The target is an acyl-CoA thioesterase from the PVC group of bacteria, possibly one domain of a larger protein. Its site spans a helical face, neighbouring strands and a loop near the C-terminus.

Target sequence: MRVPDEVIDENGHVNNVAYVQWMQDVAIRHFRALGGEEALGESGATWVARAHRIEYLRPAFAGDALEIATWIADVGRVSSKRCYEFFRAGEEKPLARGETDWVLVDIASGRPKRIPENLHALFKRG

Starting nanobody: QVQLVESGGGLVQAGGSLRLSCTASGRTFDIKIMAWFRQAPGKERDRVSAISVLFGSTWYHDSVKGRFTISRDNAKNTVYLQMNSLKPEDTAVYYCAAGGLDDDDPDGMEYYWGQGTQVTVSS

Computed backbone of the complex, before any changes:
Amino acid sequence: MRVPDEVIDENGHVNNVAYVQWMQDVAIRHFRALGGEEALGESGATWVARAHRIEYLRPAFAGDALEIATWIADVGRVSSKRCYEFFRAGEEKPLARGETDWVLVDIASGRPKRIPENLHALFKRG
Amino acid sequence: QVQLVESGGGLVQAGGSLRLSCTASGRTFDIKIMAWFRQAPGKERDRVSAISVLFGSTWYHDSVKGRFTISRDNAKNTVYLQMNSLKPEDTAVYYCAAGGLDDDDPDGMEYYWGQGTQVTVSS
Repeated sequence: MRVPDEVIDENGHVNNVAYVQWMQDVAIRHFRALGGEEALGESGATWVARAHRIEYLRPAFAGDALEIATWIADVGRVSSKRCYEFFRAGEEKPLARGETDWVLVDIASGRPKRIPENLHALFKRG
Repeated sequence: QVQLVESGGGLVQAGGSLRLSCTASGRTFDIKIMAWFRQAPGKERDRVSAISVLFGSTWYHDSVKGRFTISRDNAKNTVYLQMNSLKPEDTAVYYCAAGGLDDDDPDGMEYYWGQGTQVTVSS
């Protein structure tokens, strides 16, 4: 992806908050690419982000080409931990690392919902 | 904290349509789910529809499936309920609700409510 001008702060680098949006965007894309929406079906469940943790290692700038690696590190009863690493294209050292606690909730009530076994299997393959 | 303002209610004949809207303001960064409920006279408040903020996944009560559509505009923190093929039994006060993380239960949701908007469907 390319860094847009809208996320550049007064110091000329990417605003730290932009990383949160990118973590959420890539998590949604990866979940969909794994077939996660099909696996949830009409269960009435959705994911909400409970917490994000981010290490900012090196700055990114307008026009940078970023590569984002993401994977699911752990799957519990109602939550999963997702990890992220951000790289400038062609660089081996990350610009940032992130983690998100994702909780499965019932859409109607908002209460935590048990992650079904077919999702556990899907997350192990991806 | 979070304020919710509904609009779009009114009187409509059976078979007609209405579009409700609800705008959230205040400390909206925690809102994870937005929903519509309704309460008919002498009855308890019932869930009608809900939408997740991040995934856009939707839920509908069986009594409104195929007739009502929930949608949202993320930039405006606004949720809509398009109500088609309205029936007299849809007559109710419709409430907007927004769910966020519960400060006292990190695995739970805390809900905020609007004041409601009247929808009346005449036969």

Structures and outcomes here were all computed, with effects on binding inferred from modelled complexes and never measured. Numbering runs sequentially along each chain, without an antibody scheme. Changes are always in the binder, and each trial was built on the best design so far, called the reference.

The first trial combined Ser57Lys in CDR2 with Leu101Trp and Tyr111Trp in CDR3. Leu101 lay against target Arg50, while the other two only grazed the target. Predicted affinity increased, and this design became the reference. Lys57 formed a salt bridge with target Glu37, and Trp101 covered target Val48, Arg50 and Val103 and hydrogen-bonded to the Ala49 backbone. Charge pairing and broader burial probably both helped, as Trp111 remained peripheral.

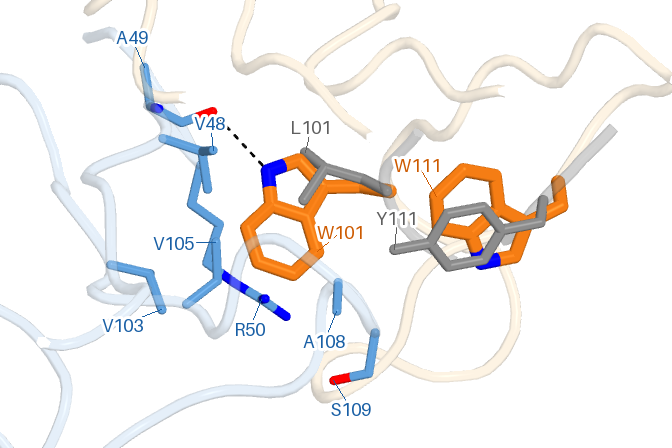
Leu101Trp and Tyr111Trp near target Val48, Arg50, Val103 and Ser109, with old side chains gray, new ones orange and target residues blue. Only one of the repeated predictions is pictured each time, with dashes for its possible hydrogen bonds; the text goes by what most predictions agree on, which may be fewer bonds.

The second trial paired Ser52Thr in CDR2 with Trp101Leu. Ser52 hydrogen-bonded to target Thr46, and Trp101 covered the strands. Our model suggested that the pair greatly hindered recognition. Thr52 lost its hydrogen bond, and Leu101 kept the packing but could not bond to target Ala49. Either loss may have mattered.

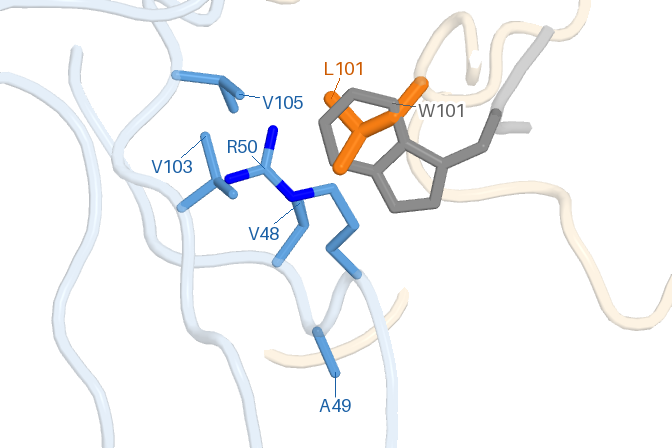
Trp101Leu beside target Val48, Ala49, Arg50 and Val103.

Trp59Leu and Asp107Tyr came next. CDR2's Trp59 rested on target Ile107 and Ala108, and CDR3's Asp107 brushed target Pro112. The variant was predicted to bind about as before, so the reference stayed. Leu59 let go of target Ile107, while Tyr107 packed against target Arg50, Val103 and Pro112, perhaps in compensation.

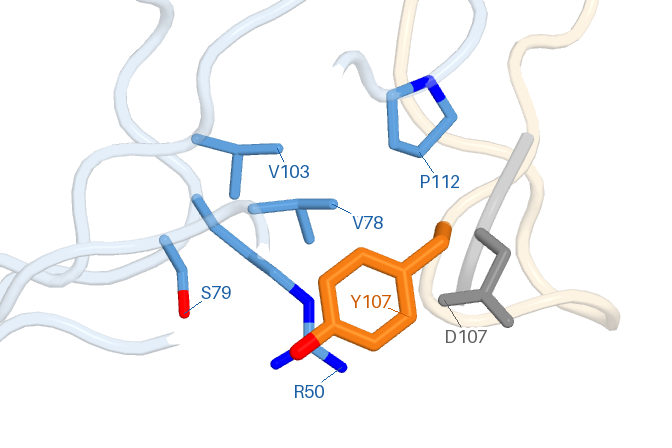
Asp107Tyr with target Arg50, Val103 and Pro112.

The fourth trial made Leu54Phe and Asp107Glu. Leu54, in CDR2, touched target Gln24 and Trp102, and Asp107 was still marginal. The design likely ranked far below the reference. Phe54 lost target Trp102, and backbone hydrogen bonds to target Arg32 and Arg50 disappeared. With Glu107 still hardly in contact, a poor fit of the rigid ring seems plausible.

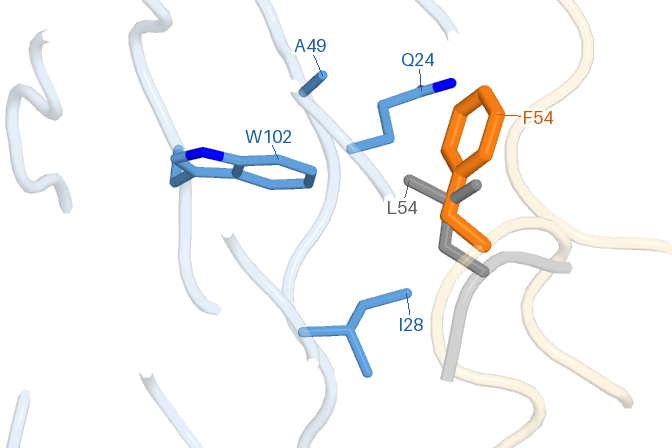
Leu54Phe near target Gln24, Ile28 and Trp102.

Asp103Glu and Pro106Gly both altered CDR3. Asp103 had no steady partner, and the Pro106 backbone hydrogen-bonded to target Arg50. Computed affinity rose, and both changes were carried forward. Neither new residue made steady contact, and Trp101 lost its hydrogen bond, but binder Asp107 gained a salt bridge to target Arg111. Glycine may have freed the loop to reach it.

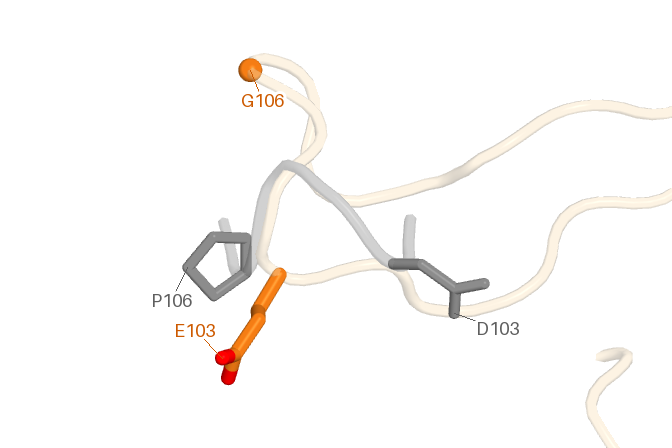
Pro106Gly and Asp103Glu, with the old binder laid onto the new pose and no target residue near enough to draw.

The sixth trial introduced Ile33Pro in CDR1 and Gly108Asp in CDR3. Ile33 packed against target Ile107, whereas Gly108 had no lasting contact. The model suggested severely impaired recognition and could not place the binder reliably. Proline restricts the backbone and glycine permits unusual turns, so either change could have distorted a loop.

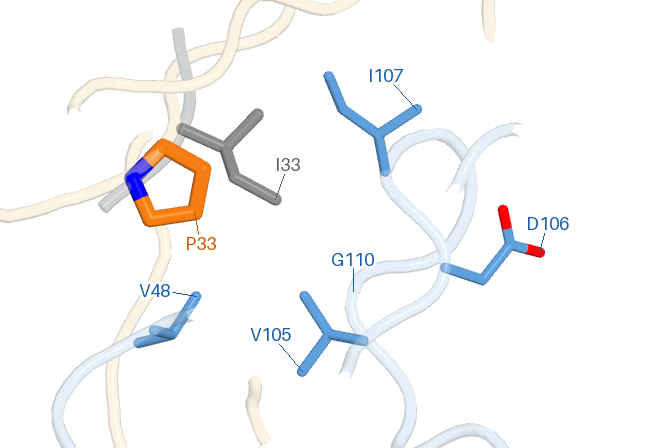
Ile33Pro near target Val48, Val105 and Ile107.

Ile33Thr and Gly108Arg revisited those positions, again starting from the contact with target Ile107 and an unengaged glycine. Binding was predicted to be much looser. Thr33 scarcely reached target Ile107, Arg108 found no partner, and binder Asp107 switched from target Arg111 to Arg50. Lost hydrophobic packing and a rearranged CDR3 were both possible causes.

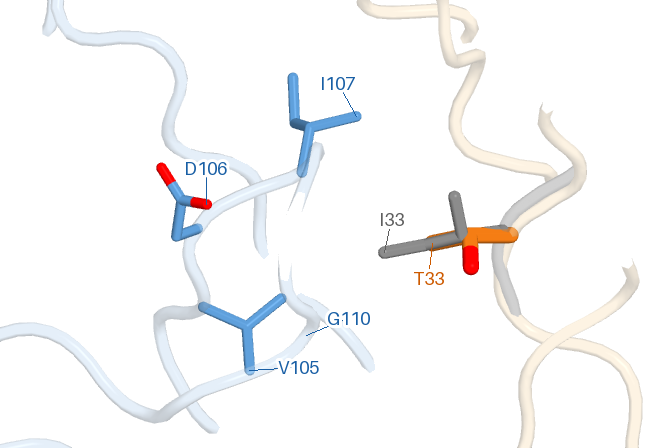
Ile33Thr beside target Val105 and Ile107.

The eighth trial made Leu54Met, Phe55Trp and Trp59Asp in CDR2. Leu54 met target Gln24 and Trp102, Phe55 nestled among target Ile28, Phe31 and Trp47, and Trp59 covered target Ile107 and Ala108. The variant likely fell far below the reference. Met54 and Trp55 retained the packing, but Asp59 lost target Ala108, and position 55 exchanged its bond to target Arg32 for one to Trp47. Placing a charge against nonpolar Ile107 may have been costly.

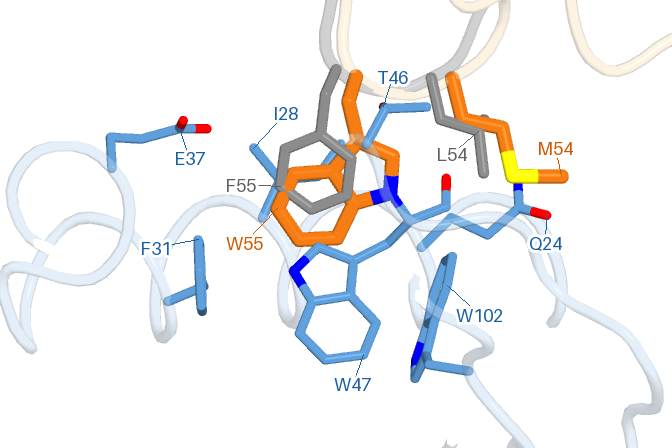
Phe55Trp and Leu54Met among target Gln24, Ile28, Phe31, Trp47 and Trp102.

Ala50Gln and Met109Ser followed. CDR2's Ala50 touched target Ile107, and CDR3's Met109 lay on target Val48 and Gly110. Predicted affinity dropped sharply. Gln50 hydrogen-bonded to the target Ile107 backbone, but Ser109 made no steady contact, and the pose shifted, breaking binder Lys57's salt bridge. Polar groups apparently replaced this nonpolar packing poorly.

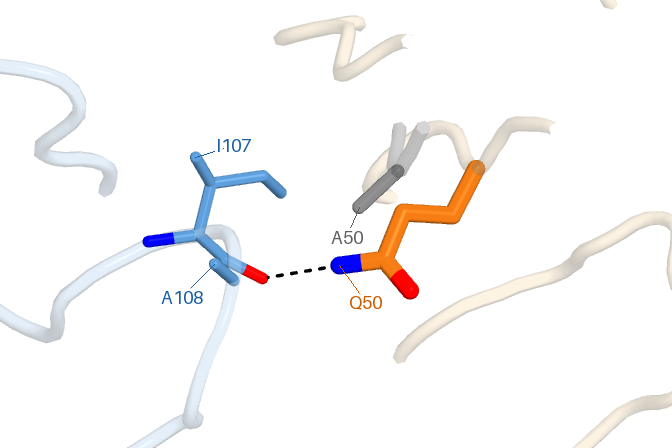
Ala50Gln next to target Ile107 and Ala108.

The tenth trial joined Ala50Ile, at the contact with target Ile107, to Trp101Arg, on target Val48, Arg50 and Val103. Modelled recognition suffered greatly. Ile50 added target Ala108, but binder Ile33 lost target Ile107, and Arg101 held no steady contact. A positive side chain probably suited neither the valines nor the like-charged Arg50.

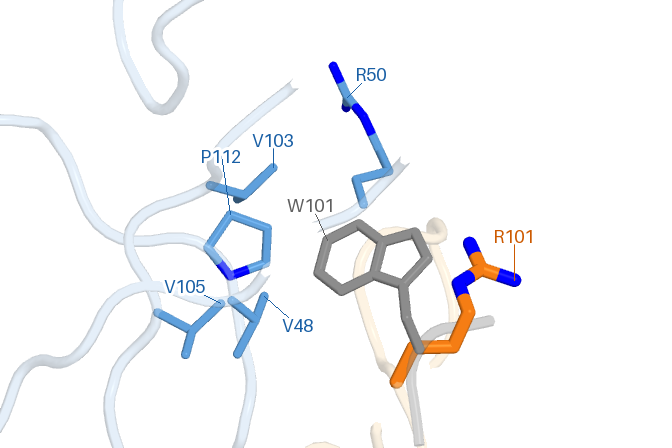
Trp101Arg near target Val48, Arg50 and Val103.

Lys32Thr, Trp59Tyr and Asp107Asn were then combined. CDR1's Lys32 packed on target Val48 and bonded to the Ala49 backbone, Trp59 covered target Ile107 and Ala108, and Asp107 paired with target Arg111. The binder was expected to hold more loosely. Thr32 lost the backbone bond, Tyr59 lost target Ile107, and Asn107 reduced the salt bridge to a hydrogen bond. These effects could not be separated here.

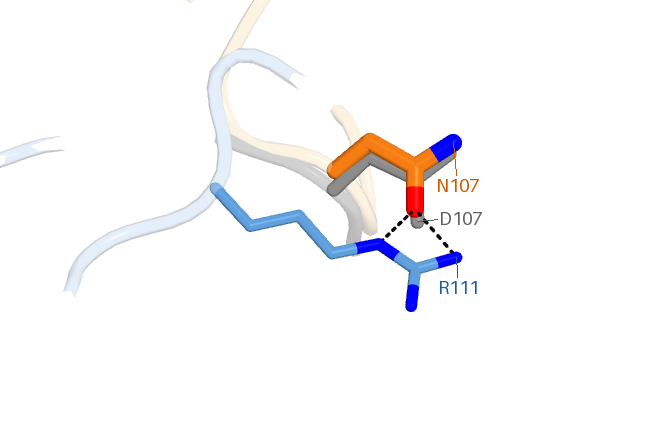
Asp107Asn facing target Arg111.

The twelfth trial made Thr58Met in CDR2 and Gly100Val in CDR3. Thr58 only skimmed target Ile107, and Gly100 had no steady partner. The design likely ranked above the reference and replaced it. Neither residue gained a contact, and binder Trp101 lost target Val48, so the contacts did not explain the result.

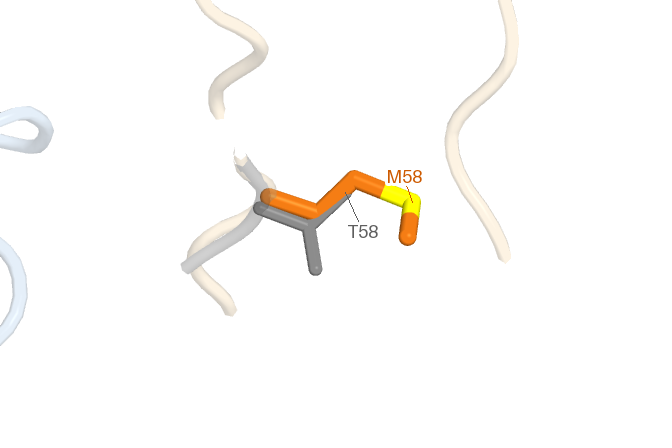
Thr58Met, with no target residue close enough to show.

Trp59Phe and Asp107Asn next altered the cover over target Ile107 and Ala108 and the salt bridge to target Arg111. Predicted affinity was roughly maintained, and the reference stood. Phe59 kept both partners, and Asn107 hydrogen-bonded to target Arg111. The charge thus seemed dispensable, pointing to Thr32 or Tyr59 as the likelier burden in the eleventh trial.

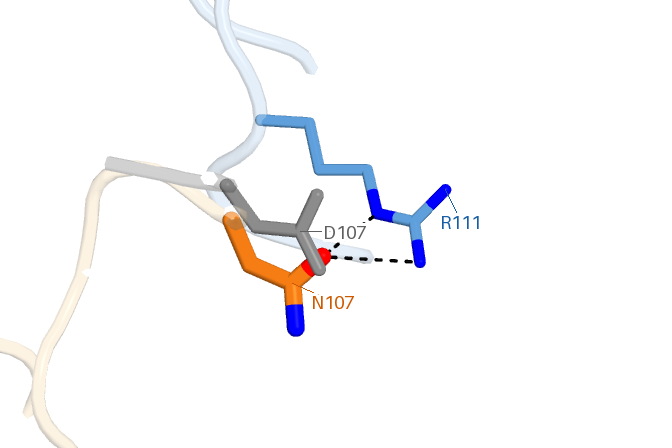
Asp107Asn alongside target Arg111.

The fourteenth trial coupled Ser52Thr, at the hydrogen bond to target Thr46, with Met109Tyr, over target Val48 and Gly110. The model suggested poorer recognition. Tyr109 left target Val48 and bonded to the Ile107 backbone. Thr52 again lacked the bond to target Thr46, a recurring loss that hinted at a preference for serine, though this change was never tested alone.

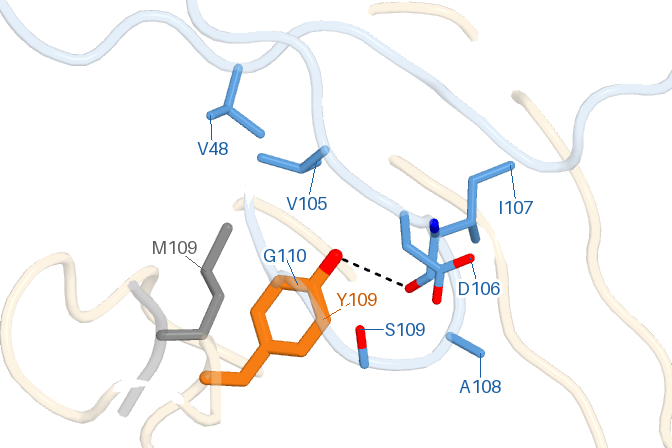
Met109Tyr with target Val48, Ile107, Ser109 and Gly110.

Ile33Thr, Ala50Phe and Trp59Ile each replaced a residue packed against target Ile107. Binding was computed to loosen. Phe50 reached target Ala108, but Ile59 lost it and Thr33 made only glancing contact. The binder's framework Arg47 also lost its bond to target Ala108, and Lys57 its salt bridge. Extra bulk at position 50 may have displaced these neighbours.

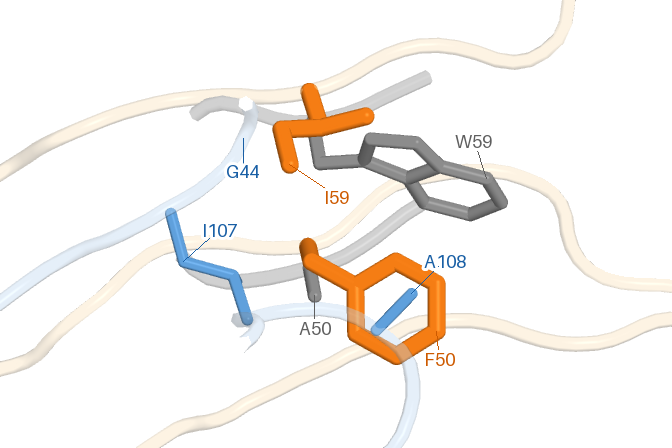
Trp59Ile and Ala50Phe around target Ile107 and Ala108.

The sixteenth trial made Phe55Met and Lys57Gln. Phe55 contacted target Ile28, Phe31, Trp47 and Trp102, and Lys57 paired with target Glu37. The variant likely ranked below the reference. Met55 lost target Trp102, while Gln57 offered only a neutral hydrogen bond to target Glu37 and lost Ala45 and Ile107. Both the ring and the charge may have been useful.

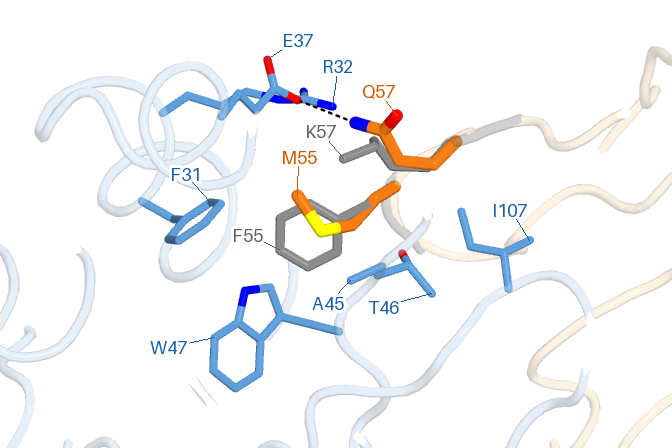
Phe55Met and Lys57Gln near target Phe31, Glu37, Thr46 and Trp47.

Ile51Pro, Phe55Tyr and Glu103Asp were tried together. CDR2's Ile51 grazed target Ile107, Phe55 occupied its hydrophobic patch, and Glu103 by now formed a salt bridge with target Arg50. Predicted affinity fell steeply, and no dependable pose emerged. Proline may have disrupted the strand entering CDR2, though a buried hydroxyl or shortened acid could also have contributed.

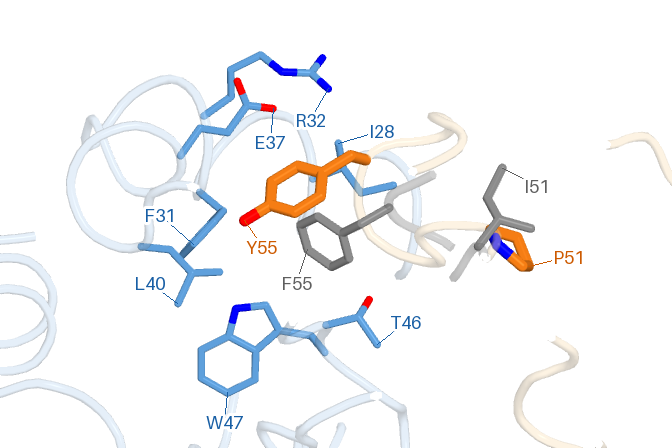
Phe55Tyr and Ile51Pro with target Ile28, Phe31 and Trp47.

The best design was that of the twelfth trial, carrying Ser57Lys, Thr58Met, Gly100Val, Leu101Trp, Asp103Glu, Pro106Gly and Tyr111Trp. It was predicted to bind far better than the start, with a confidently modelled interface.

Final nanobody: QVQLVESGGGLVQAGGSLRLSCTASGRTFDIKIMAWFRQAPGKERDRVSAISVLFGKMWYHDSVKGRFTISRDNAKNTVYLQMNSLKPEDTAVYYCAAGVWDEDDGDGMEWYWGQGTQVTVSS

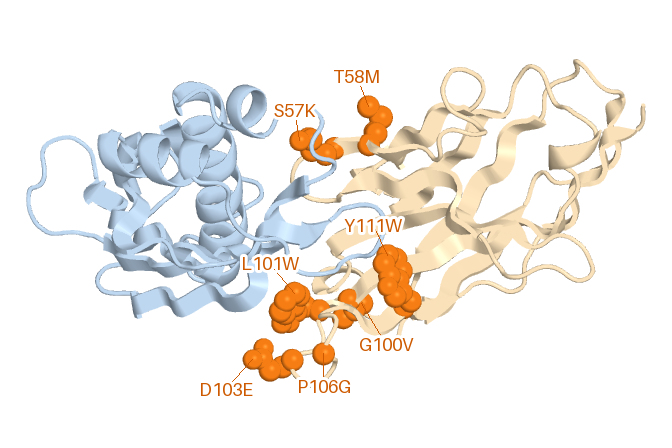
The final complex, with the target pale blue, the binder pale orange and side chains differing from the start as orange spheres.

For this target, the predictions favored hydrophobic cover over three areas. Binder Leu54 and Phe55 served the patch around target Ile28, Phe31, Trp47 and Trp102. Binder Ile33, a small Ala50 and Trp or Phe at 59 enclosed target Ile107, while binder Trp101 and Met109 covered the strands around target Val48 and Val103.

Polar support came from binder Lys32, Arg47 and Ser52, hydrogen-bonding to target Ala49, Ala108 and Thr46 respectively. The models also favored binder Lys57 opposite target Glu37, Glu103 opposite target Arg50, and Asp or Asn at 107 opposite target Arg111. They disfavored designs with proline at binder position 33 or 51, bulk at 50, charge at 59 or 101, or replacement of Gly108. Since changes always came in groups, these individual preferences remain inferences.